# Mutating a minibinder against a CinA C-terminal domain-containing protein

The target is a CinA C-terminal domain-containing protein from Robiginitomaculaceae.

Target sequence: MSQNMLAEIFSLSAKLLKTATEQGQTIATAESCTGGLIGAAITSAPGSSTAFRGGIIAYHNDIKIEQLAVDPAIIAEFGAVSGPVAEQMASGCLNKLGVDIAVSVTGVAGPGGGSAEKPVGTVWMGVATRQGVYSAKHFFDGMDRNKVRDHTCLAALKALLAELDQTS

Starting binder sequence: MTKEERKKFKERAAELVREFKKFRAEKYPAGGFPAPPSFKKDKAELYDQAIEVFKIIRKSEDPEETEKAVEEFKERAEEIIEKYKKQN

Predicted complex (target, then binder):
Amino acid sequence: MSQNMLAEIFSLSAKLLKTATEQGQTIATAESCTGGLIGAAITSAPGSSTAFRGGIIAYHNDIKIEQLAVDPAIIAEFGAVSGPVAEQMASGCLNKLGVDIAVSVTGVAGPGGGSAEKPVGTVWMGVATRQGVYSAKHFFDGMDRNKVRDHTCLAALKALLAELDQTS
Amino acid sequence: MTKEERKKFKERAAELVREFKKFRAEKYPAGGFPAPPSFKKDKAELYDQAIEVFKIIRKSEDPEETEKAVEEFKERAEEIIEKYKKQN
Repeated sequence: MSQNMLAEIFSLSAKLLKTATEQGQTIATAESCTGGLIGAAITSAPGSSTAFRGGIIAYHNDIKIEQLAVDPAIIAEFGAVSGPVAEQMASGCLNKLGVDIAVSVTGVAGPGGGSAEKPVGTVWMGVATRQGVYSAKHFFDGMDRNKVRDHTCLAALKALLAELDQTS
Repeated sequence: MTKEERKKFKERAAELVREFKKFRAEKYPAGGFPAPPSFKKDKAELYDQAIEVFKIIRKSEDPEETEKAVEEFKERAEEIIEKYKKQN
């Protein structure tokens, strides 16, 4: 991870936690391709336990199904790296951990695992609140495994902060 | 296969997944004794099989192939439940 990206992740994490704490909002993460990087970023800021409740690393599909209530029929139809699965991961995390906002990520970090439909660098992100859930596709073209994971982490922090800003 | 036939197969497979999740939650609840490694392996394989069954339901045009896949899934889920009903 570059020095500039580390600095940006730290800055966003601090701002996220300050904003969530001021609003009395709690957050949680459901991570696949990032392997816990988002939770690590959030917890790098002092006092993170006030707003960050925790996360689930759902790297294998059975963890998505069991811990996040992802429907195996949805995985069968759309694949694990998909908008519908990202949405269910976020909603499942929201409900399981009892938070106000949950973010999820599922993607192809590479170097293998890509396809024509979902090349390496394809990442779906979900965001869930009590009002609803949405997903967004990110494509980190030409990035190696570590850069895909790092940029996914950055995008997730930005999405969480944007959600808090909309609710203020 | 008709849209209605696919819907019925999908509902059957979904019910089997729910029943297995209920068994796991009752047998190995949070804060209780941890599930043994063999159960964790059997569970992971069963969920992988569930995904394959739903793929067959979605794509197959052969209702007999689909019926066989759903019944094999049911039999495997029941076998796992019976195996661990009598264990820690």

All structures and effects on binding described here are computed, not measured, and reflect how a structure prediction model judges each interface.

## K21Q and A44Y

The binder mutations K21Q and A44Y together underperform in silico against the starting sequence, which serves as the first template (the best design so far). In binder helix 1, K21 lies against target I65 and hydrogen bonds to its backbone, whereas the shorter glutamine only grazes it. In helix 2, A44 touches target D62, and tyrosine extends that contact to I63 and E66. The lost hydrogen bond may outweigh the added surface, but the two effects cannot be separated. Neither mutation is kept.

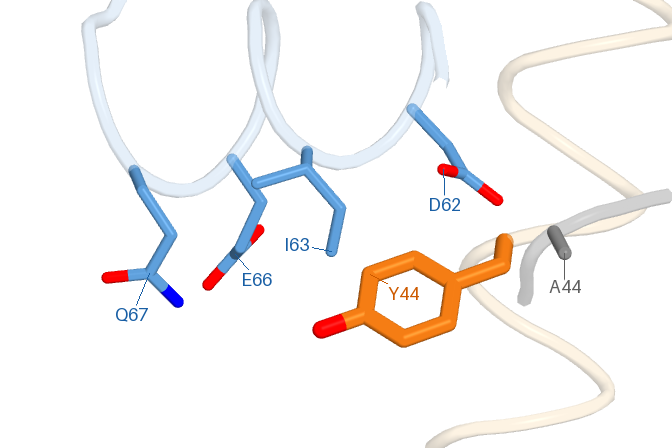
Binder mutation A44Y beside target D62, I63, E66 and Q67, with the old side chain in gray, the new one in orange and target residues in blue. Here and below, any dashes link polar atoms that lie close in one sampled model; the text counts only contacts that most of the models share.

## I51W and R58H

Pairing I51W with R58H, both in helix 2, gives a design that underperforms the template by a wide margin in silico. Binder I51 nestles among target N61, I65, P72, I75 and A76, while R58 forms a salt bridge with target E77. The mutant cannot be placed reliably on the target, so its contacts are unknown. Tryptophan may be too bulky for the isoleucine's niche, and the short, mostly neutral histidine is a poor substitute in a salt bridge.

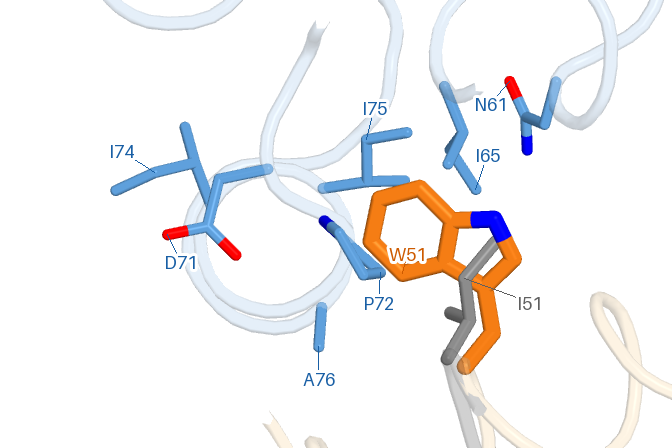
I51W laid onto the template's pose, among target N61, I65, D71, P72, I74, I75 and A76.

## P37A

P37A performs on a par with the template in silico and is not adopted. Neither proline nor alanine makes a lasting target contact from this early part of helix 2, which probably explains the indifference.

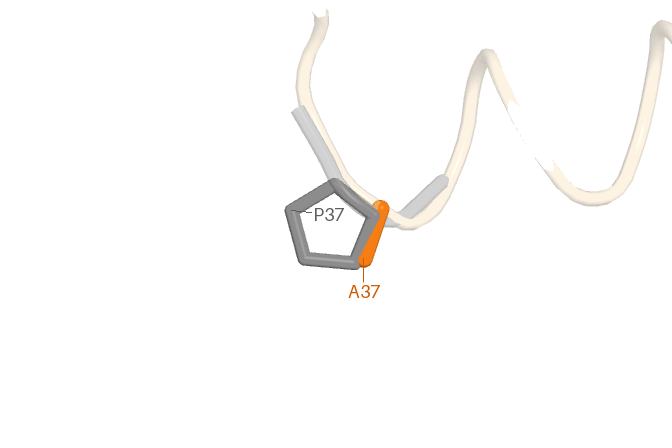
P37A, with no target residue near enough to be drawn.

## Y47D

In silico, Y47D underperforms the template heavily. The helix 2 tyrosine rests against target D62 and I65, and with aspartate there the model finds no dependable binding arrangement. The mutation removes a broad ring and brings a negative charge toward target D62 and E66, so lost packing and repulsion are both plausible causes.

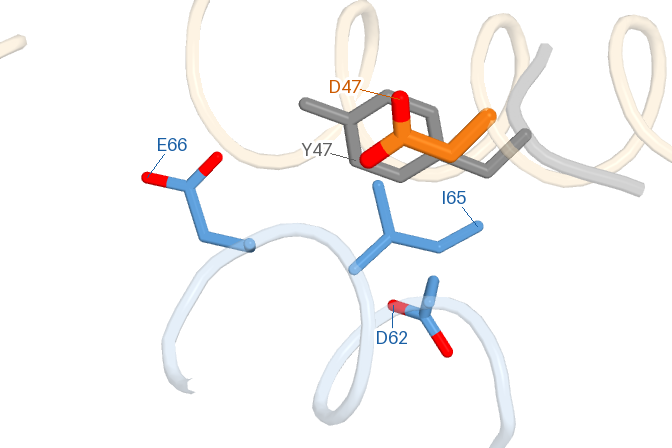
Y47D beside target D62, I65 and E66.

## A50T

The A50T design also underperforms by a large margin in silico. Binder A50, in helix 2, only brushes target P72, yet the threonine mutant has no trustworthy pose. A light contact need not mean spare room: the branched side chain may crowd P72, and threonine also suits a helix less well than alanine.

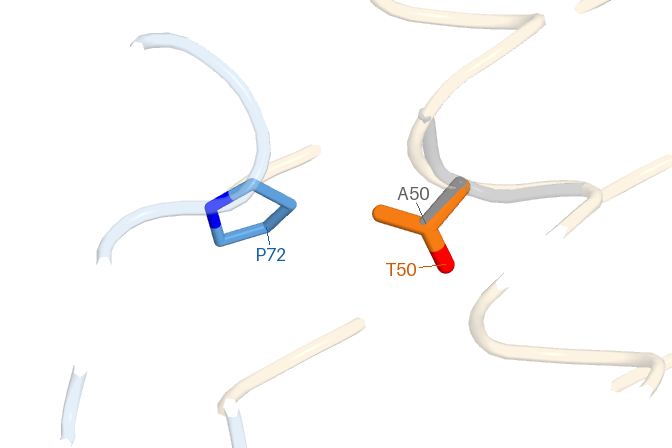
A50T next to target P72.

## P34D

With P34D, the design roughly matches the template in silico. This binder loop position has no persistent contact with the target before or after mutation, so the new charge presumably goes unnoticed. The starting sequence remains the template.

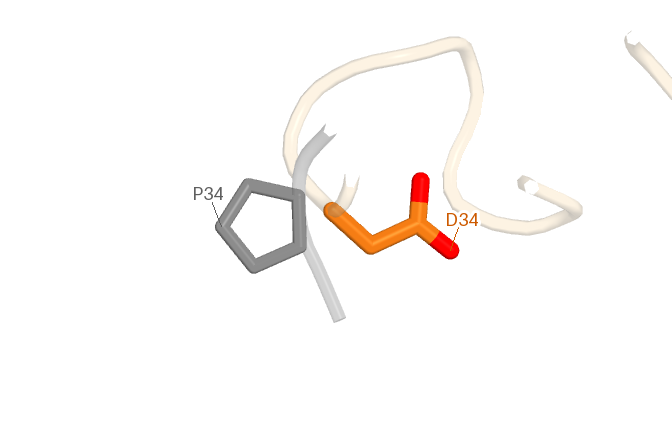
P34D, with no target residue close enough to show.

## I51Y and R58N

Together, I51Y and R58N greatly underperform the template in silico, and the binder's placement becomes uncertain. As with tryptophan, an aromatic ring may not fit where binder I51 sits between target I65, P72 and I75. Asparagine also cannot keep the salt bridge from binder R58 to target E77. Either mutation could be responsible, and both are dropped.

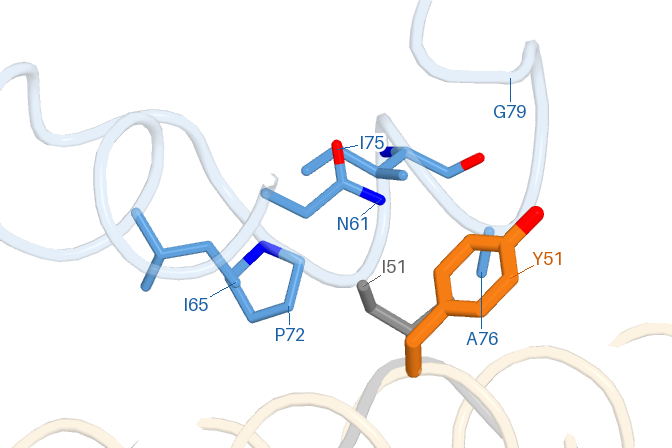
I51Y superimposed on the template's pose, with target N61, I65, P72, I75, A76 and G79.

## R58F

R58F outperforms the template in silico. Where arginine contacts only target E77, phenylalanine lies across A73, A76 and E77. Elsewhere, binder Y47 gains a hydrogen bond to target E66, and A50 settles against target P72.

The two target alanines offer a flat, nonpolar surface, and covering it seems to be worth more than the salt bridge. Since that bridge is dispensable here, suspicion in the earlier pairs shifts toward position 51, although histidine and asparagine at 58 are not tested alone. The R58F design becomes the template.

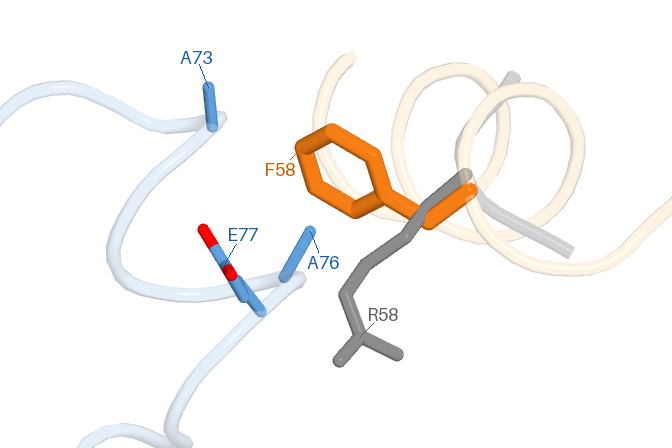
R58F with target A73, A76 and E77.

## F54L

Against the new template, F54L underperforms in silico. Leucine at this helix 2 position still touches target P72 and A73, as phenylalanine does. However, binder K21 loses its hydrogen bond to the target I65 backbone, I51 loses contact with I65, and A50 comes away from P72. The ring may help seat the binder so that these other contacts can form. F54 stays.

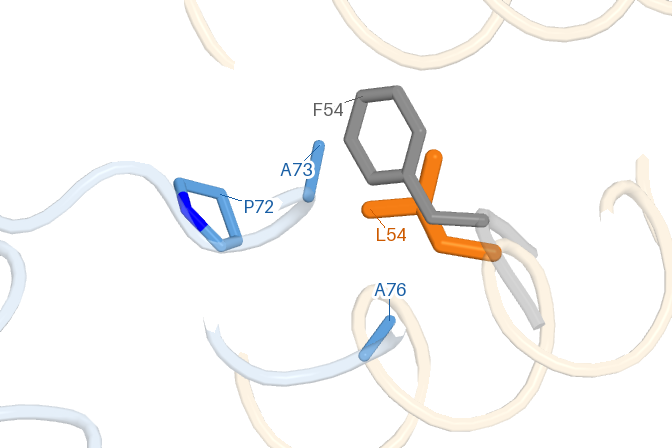
F54L beside target P72, A73 and A76.

## K21M and I51M

The double mutation K21M and I51M underperforms severely in silico, leaving no reliable pose to inspect. Methionine cannot donate the hydrogen bond that binder K21 makes to the target I65 backbone. At position 51 it stays hydrophobic, but its long, flexible chain may fit the site around target I75 less snugly than isoleucine. How much each mutation costs is unresolved.

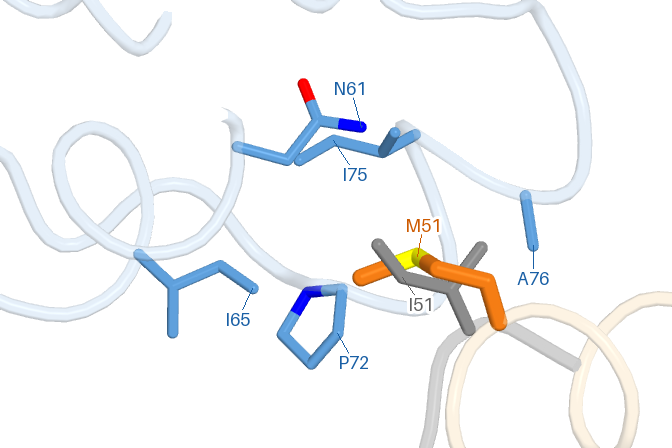
I51M among target N61, I65, P72, I75 and A76.

## A44W and Y47M

A design carrying A44W and Y47M markedly underperforms the template in silico and cannot be positioned with confidence. In the template, binder A44 sits against target D62, while Y47 covers D62 and I65 and hydrogen bonds to E66. Methionine lacks both the ring and the hydroxyl, and tryptophan may overcrowd position 44. This agrees with the earlier designs at these positions, without isolating either cause.

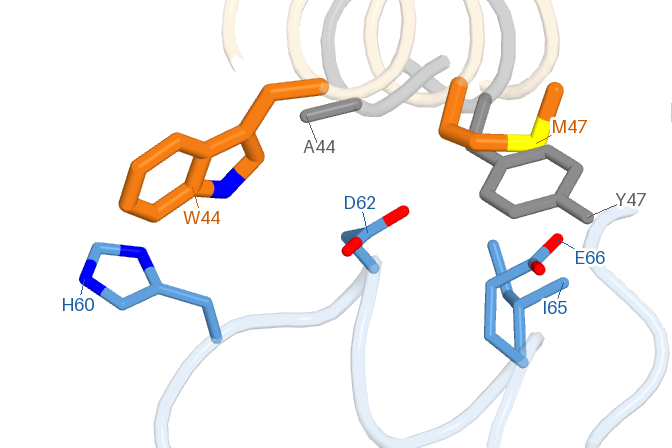
Y47M and A44W near target H60, D62, I65 and E66.

## A50M

A50M underperforms the template by a long way in silico. Methionine keeps the contact with target P72, but binder I51 no longer touches that proline, A44 leaves target D62, and the hydrogen bond from Y47 to target E66 disappears. The larger side chain probably acts as a wedge. Taken with A50T, this suggests that position 50 has room for little more than a methyl group.

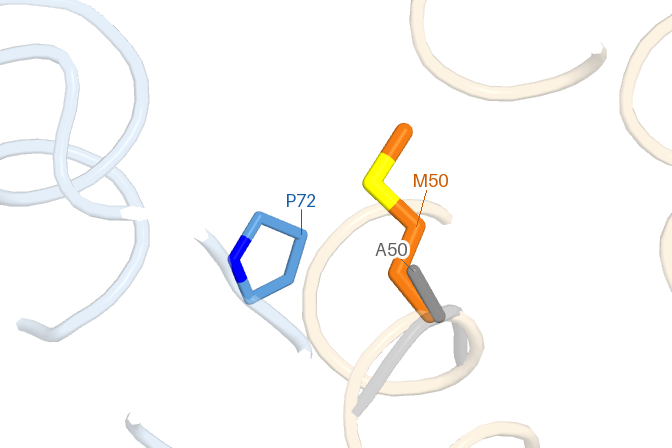
A50M next to target P72.

## K43R

The conservative mutation K43R outperforms the template in silico and is carried forward. From helix 2, both lysine and arginine lie against target E66 and form a salt bridge with it, so the contacts do not explain the gain. One possibility is that arginine's flat guanidinium group pairs with the carboxylate in a better geometry.

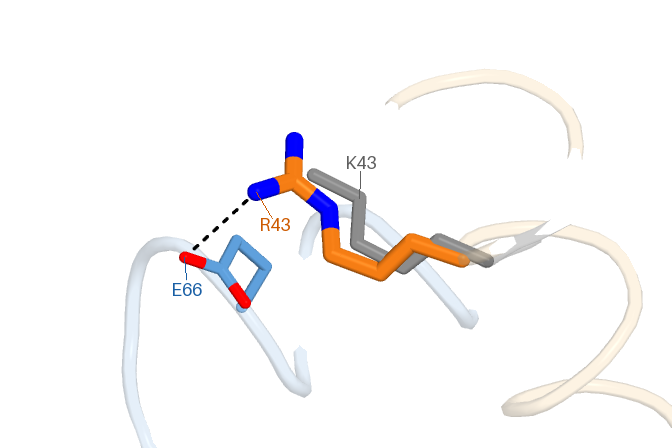
K43R beside target E66.

## A14D and E72K

Adding A14D and E72K yields a design that outperforms the template in silico, and both mutations are kept. Binder A14, in helix 1, has no consistent target contact, and aspartate there comes near the like charge of target D71, which would normally be unfavorable. Binder position 72, in helix 3, makes no stable contact as glutamate or lysine. The contacts do not account for the improvement, and neither mutation can be credited alone.

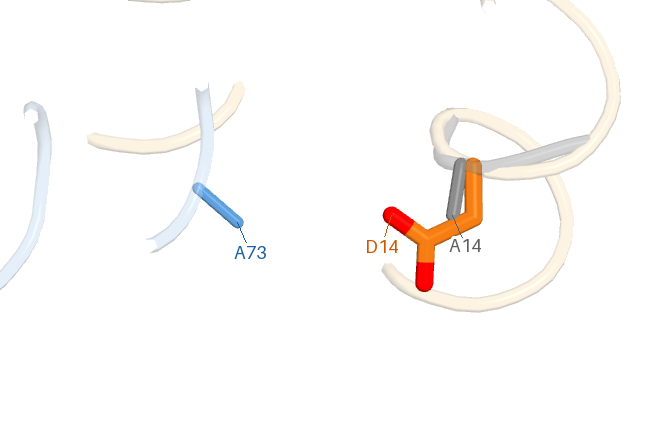
A14D with target A73.

## F54V

F54V sharply underperforms the updated template in silico and is discarded. Binder F54 covers target P72 and A73, while the valine mutant has no well-defined pose. Valine is shorter than leucine and less at home in a helix, which may explain why this loss is large where that of F54L is more moderate.

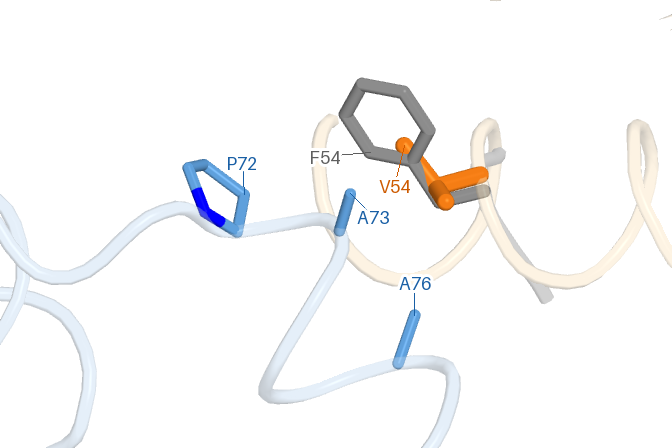
F54V beside target P72, A73 and A76.

## The final design

The best design carries A14D, K43R, R58F and E72K. It far outperforms the starting binder in silico, and its interface is predicted with confidence.

Final binder sequence: MTKEERKKFKERADELVREFKKFRAEKYPAGGFPAPPSFKKDRAELYDQAIEVFKIIFKSEDPEETEKAVEKFKERAEEIIEKYKKQN

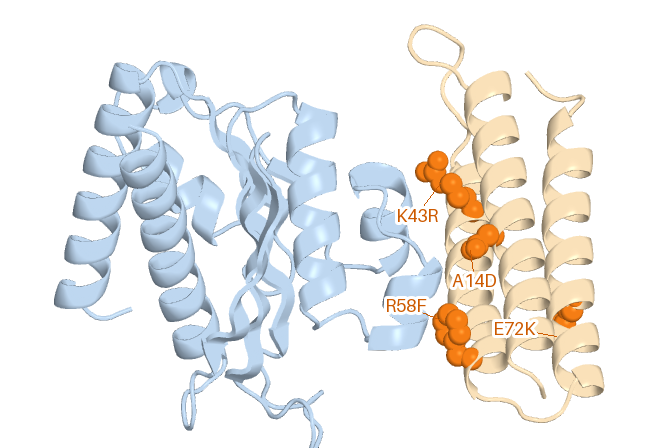
The final complex, with the target in pale blue, the binder in pale orange and the side chains that differ from the start as orange spheres.

## What this target wants from a binder

The predictions favor a closely fitted hydrophobic face on binder helix 2. I51 sits among target N61, I65, P72, I75 and A76, F54 covers P72 and A73, and F58 extends over A73, A76 and E77. Position 50 does best as a small alanine against target P72. Binder V17 and K55 add contacts with target P72 and A76, respectively, though their alternatives are untested.

Around target E66, the favored design offers positive charge from R24 and R43, with arginine preferred to lysine at 43, and a hydrogen bond from Y47. It also retains K21 as a donor to the target I65 backbone and a small A44 beside target D62.

The predictions argue against enlarging A50, replacing the F54 ring with a smaller aliphatic side chain, or putting aspartate at 47. Bulky residues at 44, aromatics or methionine at 51, and loss of K21 also look unfavorable, but that evidence comes only from paired mutations. The substitutions at binder positions 34 and 37 make little predicted difference, and D14 and K72 are supported only as a pair.